# Designing an antibody Fv against a Rieske domain

The target is a Rieske domain-containing protein from Chloroflexota, and the sequence used may represent a single domain of it.

Target sequence: MVDSPKSSSSNYKEVKLGSTNIFTSLPCLISIDQENYFLVQNQSGRYSLLSDVCPHMWGTIIIRDDCFLCPDHGWRFDLSKGICINGPRSQMYNIDVINRNGILFAQFQYQ

The site includes the acidic stretch D33–Y37, the segment S51–T60, the loop P71–H73, Q91 and Y93, and the C-terminal residues Q109–Q111.

Starting binder: VH: EVKLLESGPGLVQPSQTLSLTCTVSGFSLSFRAFSWVRQPPGKGLEWIAAIGFDDTKYYNSALKSRLSINRDTSKSQVFLKMNSLQTEDTAIYFCTRGGSSGLLDYWGPGTMVTVSS VL: DIQMTQSPPSLSASLGDKVTITCQASQDISNLLAWYQQKPGKAPRQLIRYASTLALGTPSRFSGSGSGRDFSFSISNVASEDIASYYCLQHYDTPTFGAGTKLEIK

The two are predicted to dock like this:
């Protein structure tokens, strides 16, 4: 049969976050559509958003010491990629961020 | 907009296996946790199972031996199986979601399951 | 499992009254408690999260307080649309609901 519109094809919802100049202290908490995210930057300067919803259960992740912490069950995640450092193989949900001439845009995947 | 919709068999017989499906739209399954909650007629709410977006599974301890929760992100679906049904399992079964700073923030309308010979 | 003891099982109030519902946990659960409203024939709706924080769209006449083991939920100026059952939910561990409180208007 000929190709139909793909059910697994994704459209991205692009959300403007703002100029890099306003994000001077990272990680930084950002609210989008009543959901919270941490804006982070890795050593290469690449930005991303990490959801504050704990992947273990629905606990709210906070910054504590030198990591992200879910206080509900004590899981900790690294500040650059949100990879769990004291529990099973798990990771905070990552949303891609692109930088267009100093303006950041989050790339939310739709189903 | 976020939508959750439960589907199931309606009427089942004792000792059979219940299979429920929650179809989700308006967001990706891959970054939210989901729960099943049931309510027997005229009674209170009972949380029964959850699945995290890392695929970790949680079960009500009294029901754990009979339950299985799974998901298929490519179909935007969450599944619940319950073995060895008894009449006491008659209830409305709700699918519900966890989000930022809260659990069970969006609910489906529920689906009625009647267990009767 | 953490047991939630919710009181009273039912309430009858007049319009404009203040009503209070309590939940007691079998152990310290910090502030990891939410309150839900369920109108007849409908799915529950979250009203309060983390013991005292109003969920989006919750009228300010609803309030919650408490930490540790003892929690309260109040409705000031009860209105006819508040006819519902109300449930607490702890999520410190595997979630458990209180038994519920049915509110009726006289």

Every structure and binding outcome here comes from computation rather than experiment. Binder residues carry the prefix VH or VL and are numbered sequentially along each chain; residues without a prefix belong to the target. Each design is made from, and compared with, the parent, meaning the best design so far.

## The E35 region and the C-terminal tail

Problem: What is the predicted effect of VH D105K on binding?

Solution: Positive. In CDR-H3, VH D105 places a negative charge close to E35. Lysine replaces that clash with a salt bridge and also hydrogen-bonds to the Q34 backbone. VH Y106 gains a hydrogen bond to E35, while VH Y58 loses one to the H56 backbone. Turning repulsion into attraction is the likely benefit, and this design becomes the parent.

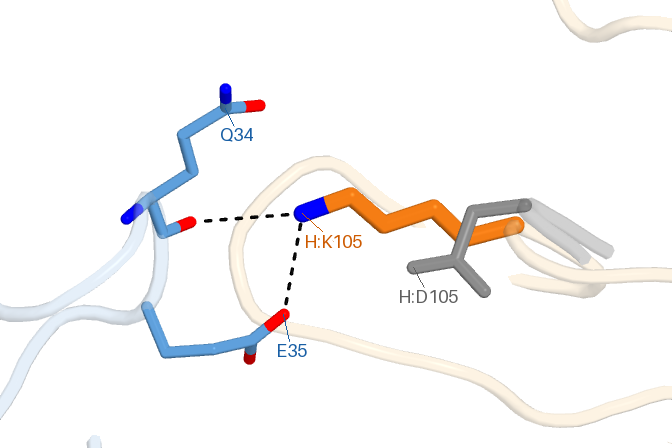
VH D105K beside Q34 and E35, with the old side chain gray, the new one orange and target residues blue. These views use one predicted model apiece and draw its polar contacts as dashes; the discussion ignores those that don't recur across predictions.

Problem: Would VH F27L be expected to make the binder better?

Solution: Probably not; it looks unchanged. This CDR-H1 phenylalanine only grazes F108, Q109 and Q111, and leucine grazes Q109 alone. The ring seemingly has little packing to lose in this pose. The parent stays.

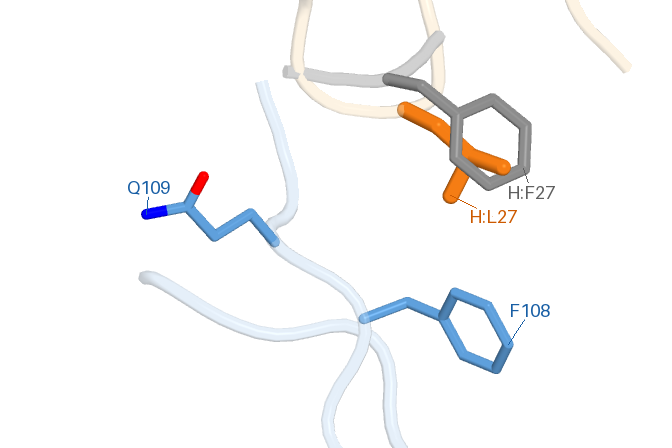
VH F27L with F108 and Q109.

Problem: Is predicted binding gained or reduced with VH G26L + VL R49Y?

Solution: Neither; it is about the same. In CDR-H1, VH L26 packs against Y110, which glycine hardly reaches. In the framework, VL Y49 gives up arginine's faint contact with T60. VH S30 also loses its hydrogen bond to Y93, and VH F31 its packing against F108. Gains and losses may cancel, and neither change is kept.

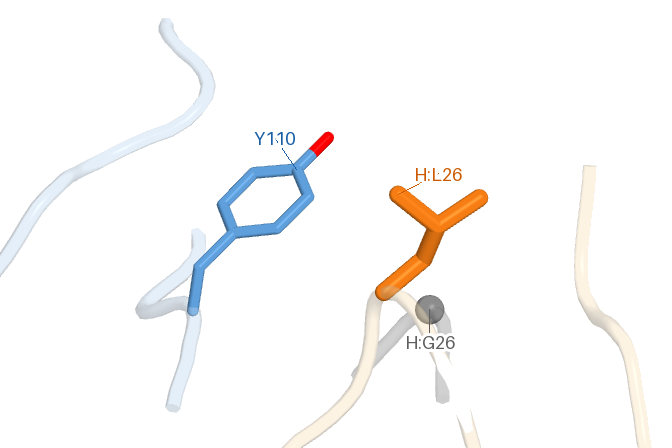
VH G26L with Y110.

## The loops around P55 and H73

Problem: How does VH D54T affect predicted binding?

Solution: Negligibly. The CDR-H2 aspartate hydrogen-bonds to S90, whereas threonine merely brushes P55. Nearby, VH F53 gains packing against W58 and VH Y58 recovers its bond to the H56 backbone. These contacts may offset the loss. The parent is retained.

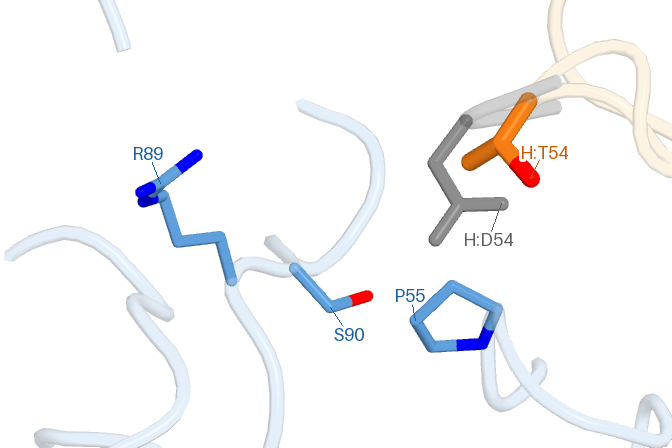
VH D54T with P55, R89 and S90.

Problem: Would VL Y92R improve the binder, according to the prediction?

Solution: Probably not; it looks level with the parent. This CDR-L3 position hydrogen-bonds to H73 through its own backbone, which either residue can do. Elsewhere, VH F27 picks up packing against Y110, while VH F31 loses it against Y93 and F108. The change is not adopted here.

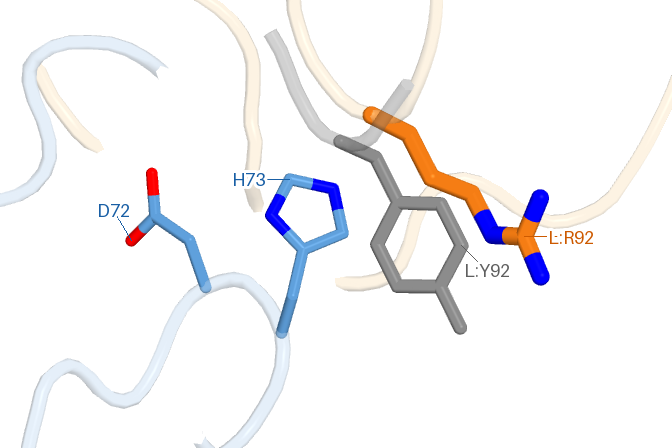
VL Y92R with D72 and H73.

Problem: Is modelled binding gained or reduced with VH F53M + VH G98A?

Solution: Gained. In CDR-H2, VH F53 lies against C54, P55, M92 and Y93; the flexible methionine settles against V53 and P55. In CDR-H3, VH G98 has no stable contact, but alanine's methyl group packs against W58. VH S30 loses its hydrogen bond to Y93. A closer nonpolar fit could explain the gain, though neither change is tested alone. Both pass into the new parent.

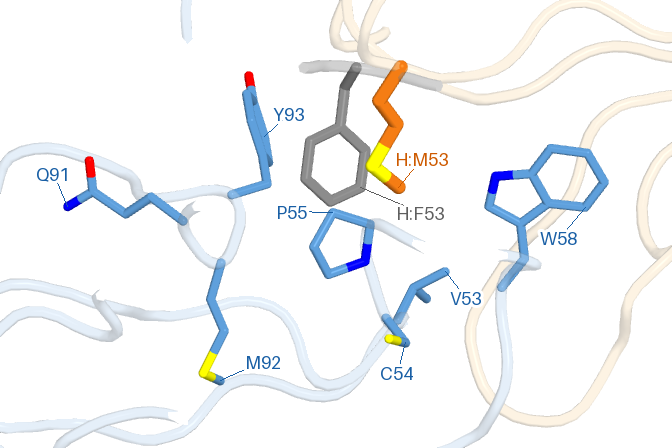
VH F53M with V53, C54, P55, W58, Q91, M92 and Y93.

Problem: What is the computed effect of VH G102S + VL Y92R on binding?

Solution: Positive. VH position 102, in CDR-H3, has no lasting target contact as glycine or serine, and VL R92 keeps the backbone bond to H73. The contacts therefore do not explain the gain. Serine might restrain the loop, but although VL Y92R alone was neutral, that was in an earlier parent, so the credit remains uncertain. Both changes carry forward.

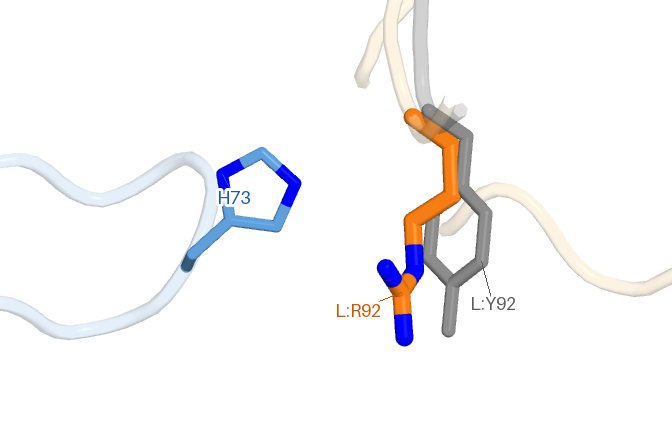
VL Y92R with H73.

## Where CDR-H1 and CDR-H3 meet the target

Problem: Would VH F34L + VH K105T be predicted to make the binder better?

Solution: Probably not; it looks far worse. VH position 34, in CDR-H1, makes no stable target contact before or after. At VH position 105, the short, uncharged threonine loses both the E35 salt bridge and the bond to the Q34 backbone. That is the likelier cause, given the earlier benefit of lysine, although VH F34L could add an effect within the antibody. The parent stands.

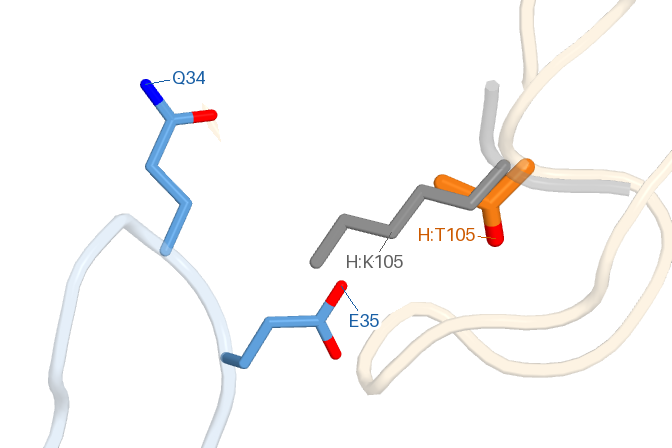
VH K105T with Q34 and E35.

Problem: Is binding expected to be gained or reduced with VH F27V + VH L103G?

Solution: Reduced. In this parent, VH F27 packs against K13, F108 and Y110, and valine keeps all but F108. In CDR-H3, VH L103 rests against W58, which glycine scarcely reaches. Uncovering that large nonpolar ring is a plausible cost, but the pair does not separate it from the loss at F108. Both changes are dropped.

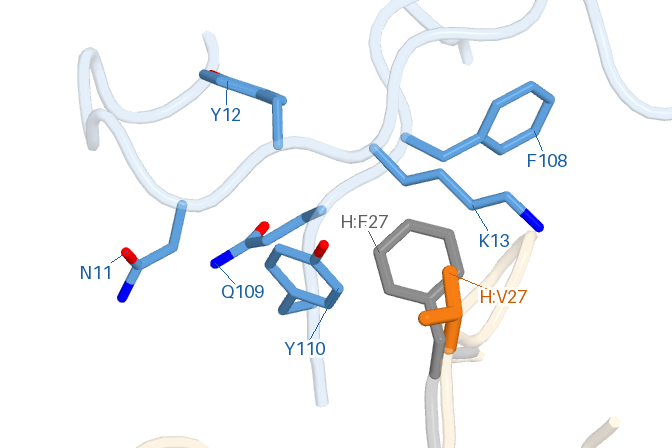
VH F27V with N11, Y12, K13, F108, Q109 and Y110.

Problem: What is the modelled effect of VH L29R + VL R92N on binding?

Solution: Neutral. In CDR-H1, VH L29 packs against F108, while arginine only skims Q111. VL N92 preserves the backbone bond to H73, as tyrosine and arginine do. VH R32 gains packing against Y93, and VL H91 loses its hydrogen bond to D72. The exchanges appear to balance, and the parent stays.

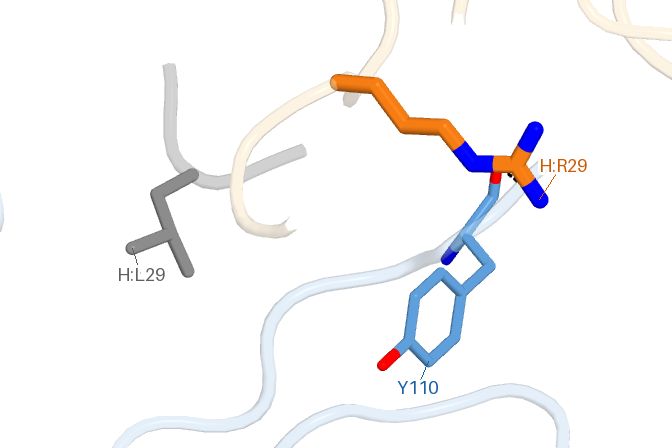
VH L29R with Y110, the old binder overlaid on the new pose.

Problem: Would VH Y58N + VH Y106W be expected to give a better binder?

Solution: Probably not; it looks worse. The VH Y58 ring in CDR-H2 packs against M57 and W58, whereas the small, polar asparagine makes only marginal contact with M57. In CDR-H3, VH W106 retains a hydrogen bond to E35 but packs against Q34 instead of E35. Lost cover over M57 and W58 seems the likelier cost, though either change could contribute. Neither is kept.

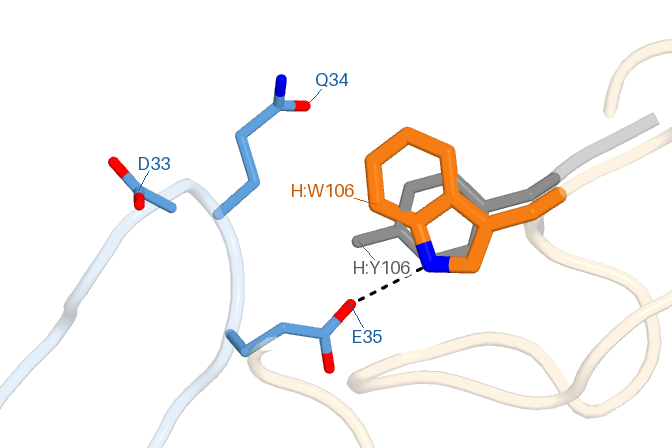
VH Y106W with D33, Q34 and E35.

## The D72 and Y93 sides of the site

Problem: Is computed binding gained or reduced with VH F34Y + VL H91K?

Solution: Neither; it is essentially unchanged. The added hydroxyl lets VH Y34 hydrogen-bond to Q111, where phenylalanine has no stable contact. In CDR-L3, VL K91 replaces histidine's hydrogen bond to D72 with a salt bridge. Polar contacts must repay the cost of displacing water, which may be why these bring no net gain. The parent remains.

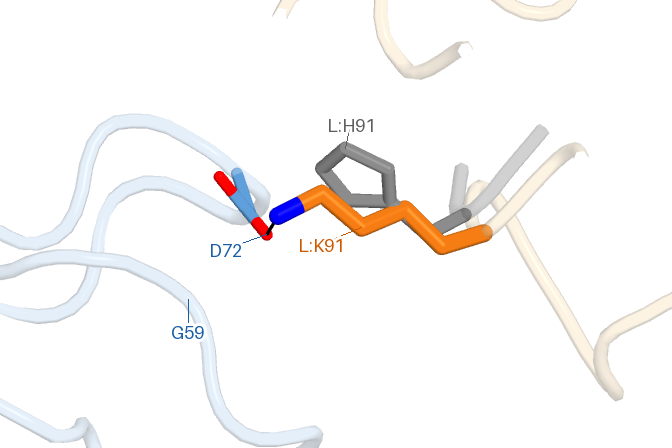
VL H91K with G59 and D72.

Problem: What is the predicted effect of VH R32K + VL H91Q on binding?

Solution: Neutral. VH R32 in CDR-H1, paired with E35 in the starting design, has no firm contact in this parent; lysine finds a hydrogen bond to Y93. VL Q91 loses the bond to D72, and VL R49 gains one to the W58 backbone. With both lysine and glutamine tolerated, the link from VL position 91 to D72 appears not to be decisive. Neither change is adopted.

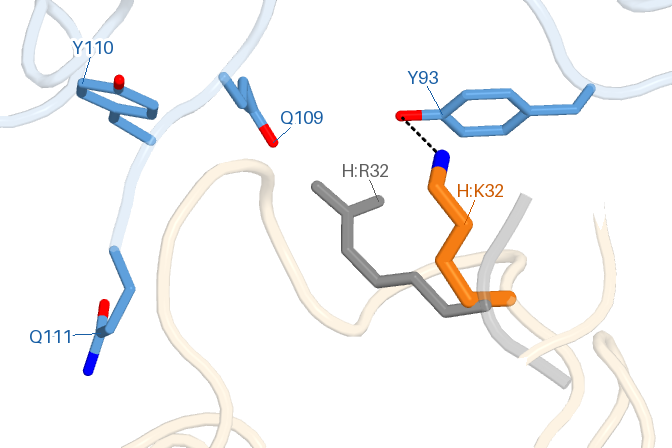
VH R32K with Y93, Q109, Y110 and Q111.

Problem: Would VL L32I make the modelled binder better?

Solution: Probably not; it looks much the same. Leucine and isoleucine are similar in size, and both pack against D72 from CDR-L1. VL R92 gains a hydrogen bond to the D72 backbone, while VL R49 loses one to T60. Either branching pattern seems to fit, and the parent is unchanged.

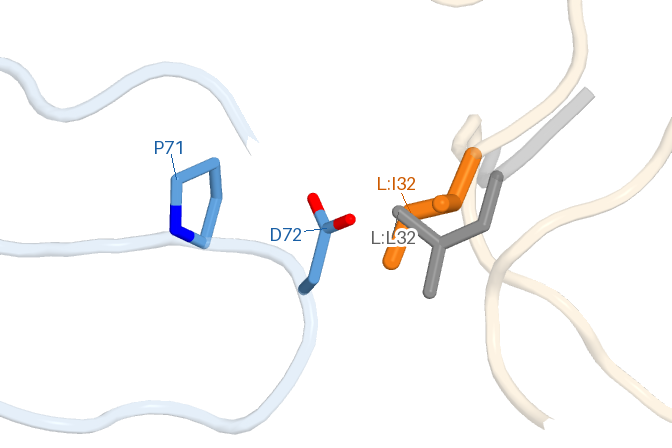
VL L32I with P71 and D72.

Problem: Is predicted binding gained or reduced with VH F27L + VH F31Y?

Solution: Neither; it holds about level. VH L27 keeps packing against Y110 but gives up K13 and F108. Also in CDR-H1, VH Y31 lies against Y93 just as phenylalanine does. This tolerance of a smaller residue at VH position 27 suggests that VH L103G was the costlier partner of VH F27V. The parent stays.

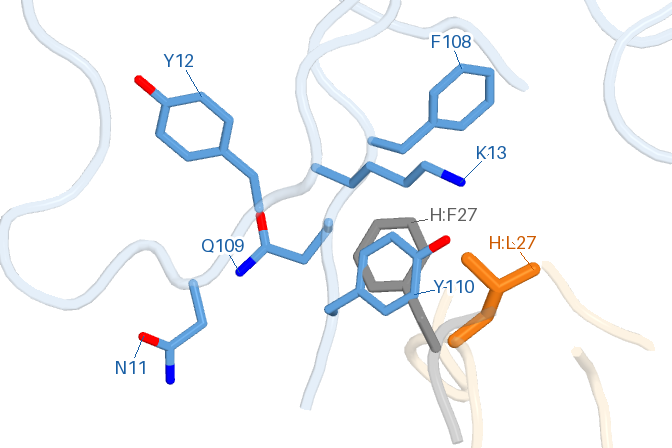
VH F27L with N11, Y12, K13, F108, Q109 and Y110.

Problem: What is the expected effect of VH F31H + VH F34V + VL P95L on binding?

Solution: Positive. VH H31 keeps a ring against Y93 and adds a hydrogen bond to it. VH V34, like phenylalanine, has no stable target contact. In CDR-L3, VL P95 grazes M57, and leucine grazes W58 as well. Meanwhile, VH R32 regains its salt bridge with E35, hydrogen-bonds to S51 and packs against V53, while VH Y106 stops packing against E35. The repositioned arginine may account for much of the gain, but no single change can be credited. All three are kept.

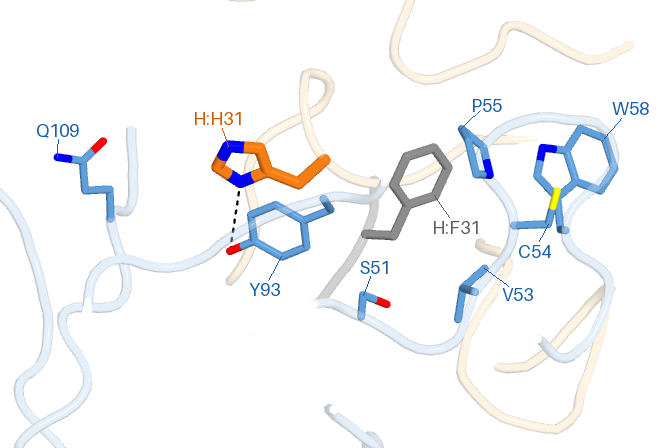
VH F31H with S51, V53, C54, P55, W58, Y93 and Q109.

## The whole interface

That design is the best overall. It carries VH F31H + F34V + F53M + G98A + G102S + D105K and VL Y92R + P95L. It is predicted to bind far better than the starting design, with a confidently modelled interface.

Final binder: VH: EVKLLESGPGLVQPSQTLSLTCTVSGFSLSHRAVSWVRQPPGKGLEWIAAIGMDDTKYYNSALKSRLSINRDTSKSQVFLKMNSLQTEDTAIYFCTRAGSSSLLKYWGPGTMVTVSS VL: DIQMTQSPPSLSASLGDKVTITCQASQDISNLLAWYQQKPGKAPRQLIRYASTLALGTPSRFSGSGSGRDFSFSISNVASEDIASYYCLQHRDTLTFGAGTKLEIK

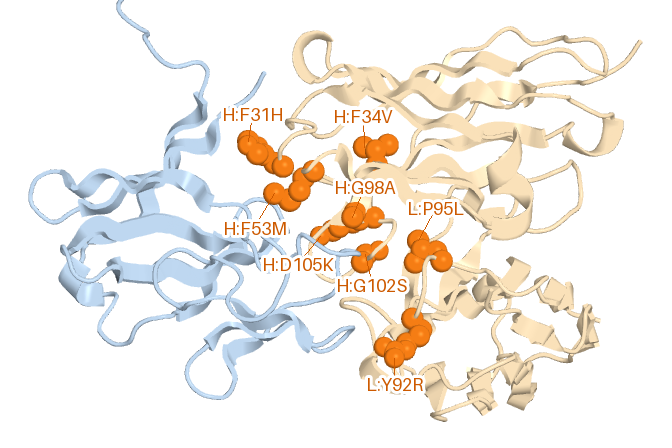
The final complex, with the target pale blue, the binder pale orange and side chains that differ from the start shown as orange spheres.

The predictions favor positive charge and hydrogen-bond donors around E35. VH K105 has the clearest support, and VH R32 and VH R97 also form salt bridges there. VH Y106 hydrogen-bonds to E35, and VH S100 ties together E35, N36 and D52.

They also favor nonpolar cover over W58: small side chains at VH A33, A50 and A98, larger ones at VH L103 and Y58, the last also covering M57. Beside this patch, VH M53 packs against P55 and Y93, and VH H31 offers Y93 a ring that can hydrogen-bond.

The light-chain side appears more forgiving. VL L32, Y50 and H91 meet D72, VL R49 and Y50 bond to T60, and VL position 92 reaches H73 through its backbone with every side chain tried. Extra contacts with the C-terminal tail bring no evident predicted gain.

The main things the predictions discourage are an acidic residue at VH position 105 and, judging from paired changes, removing the lysine there or shrinking VH L103 or VH Y58 away from W58.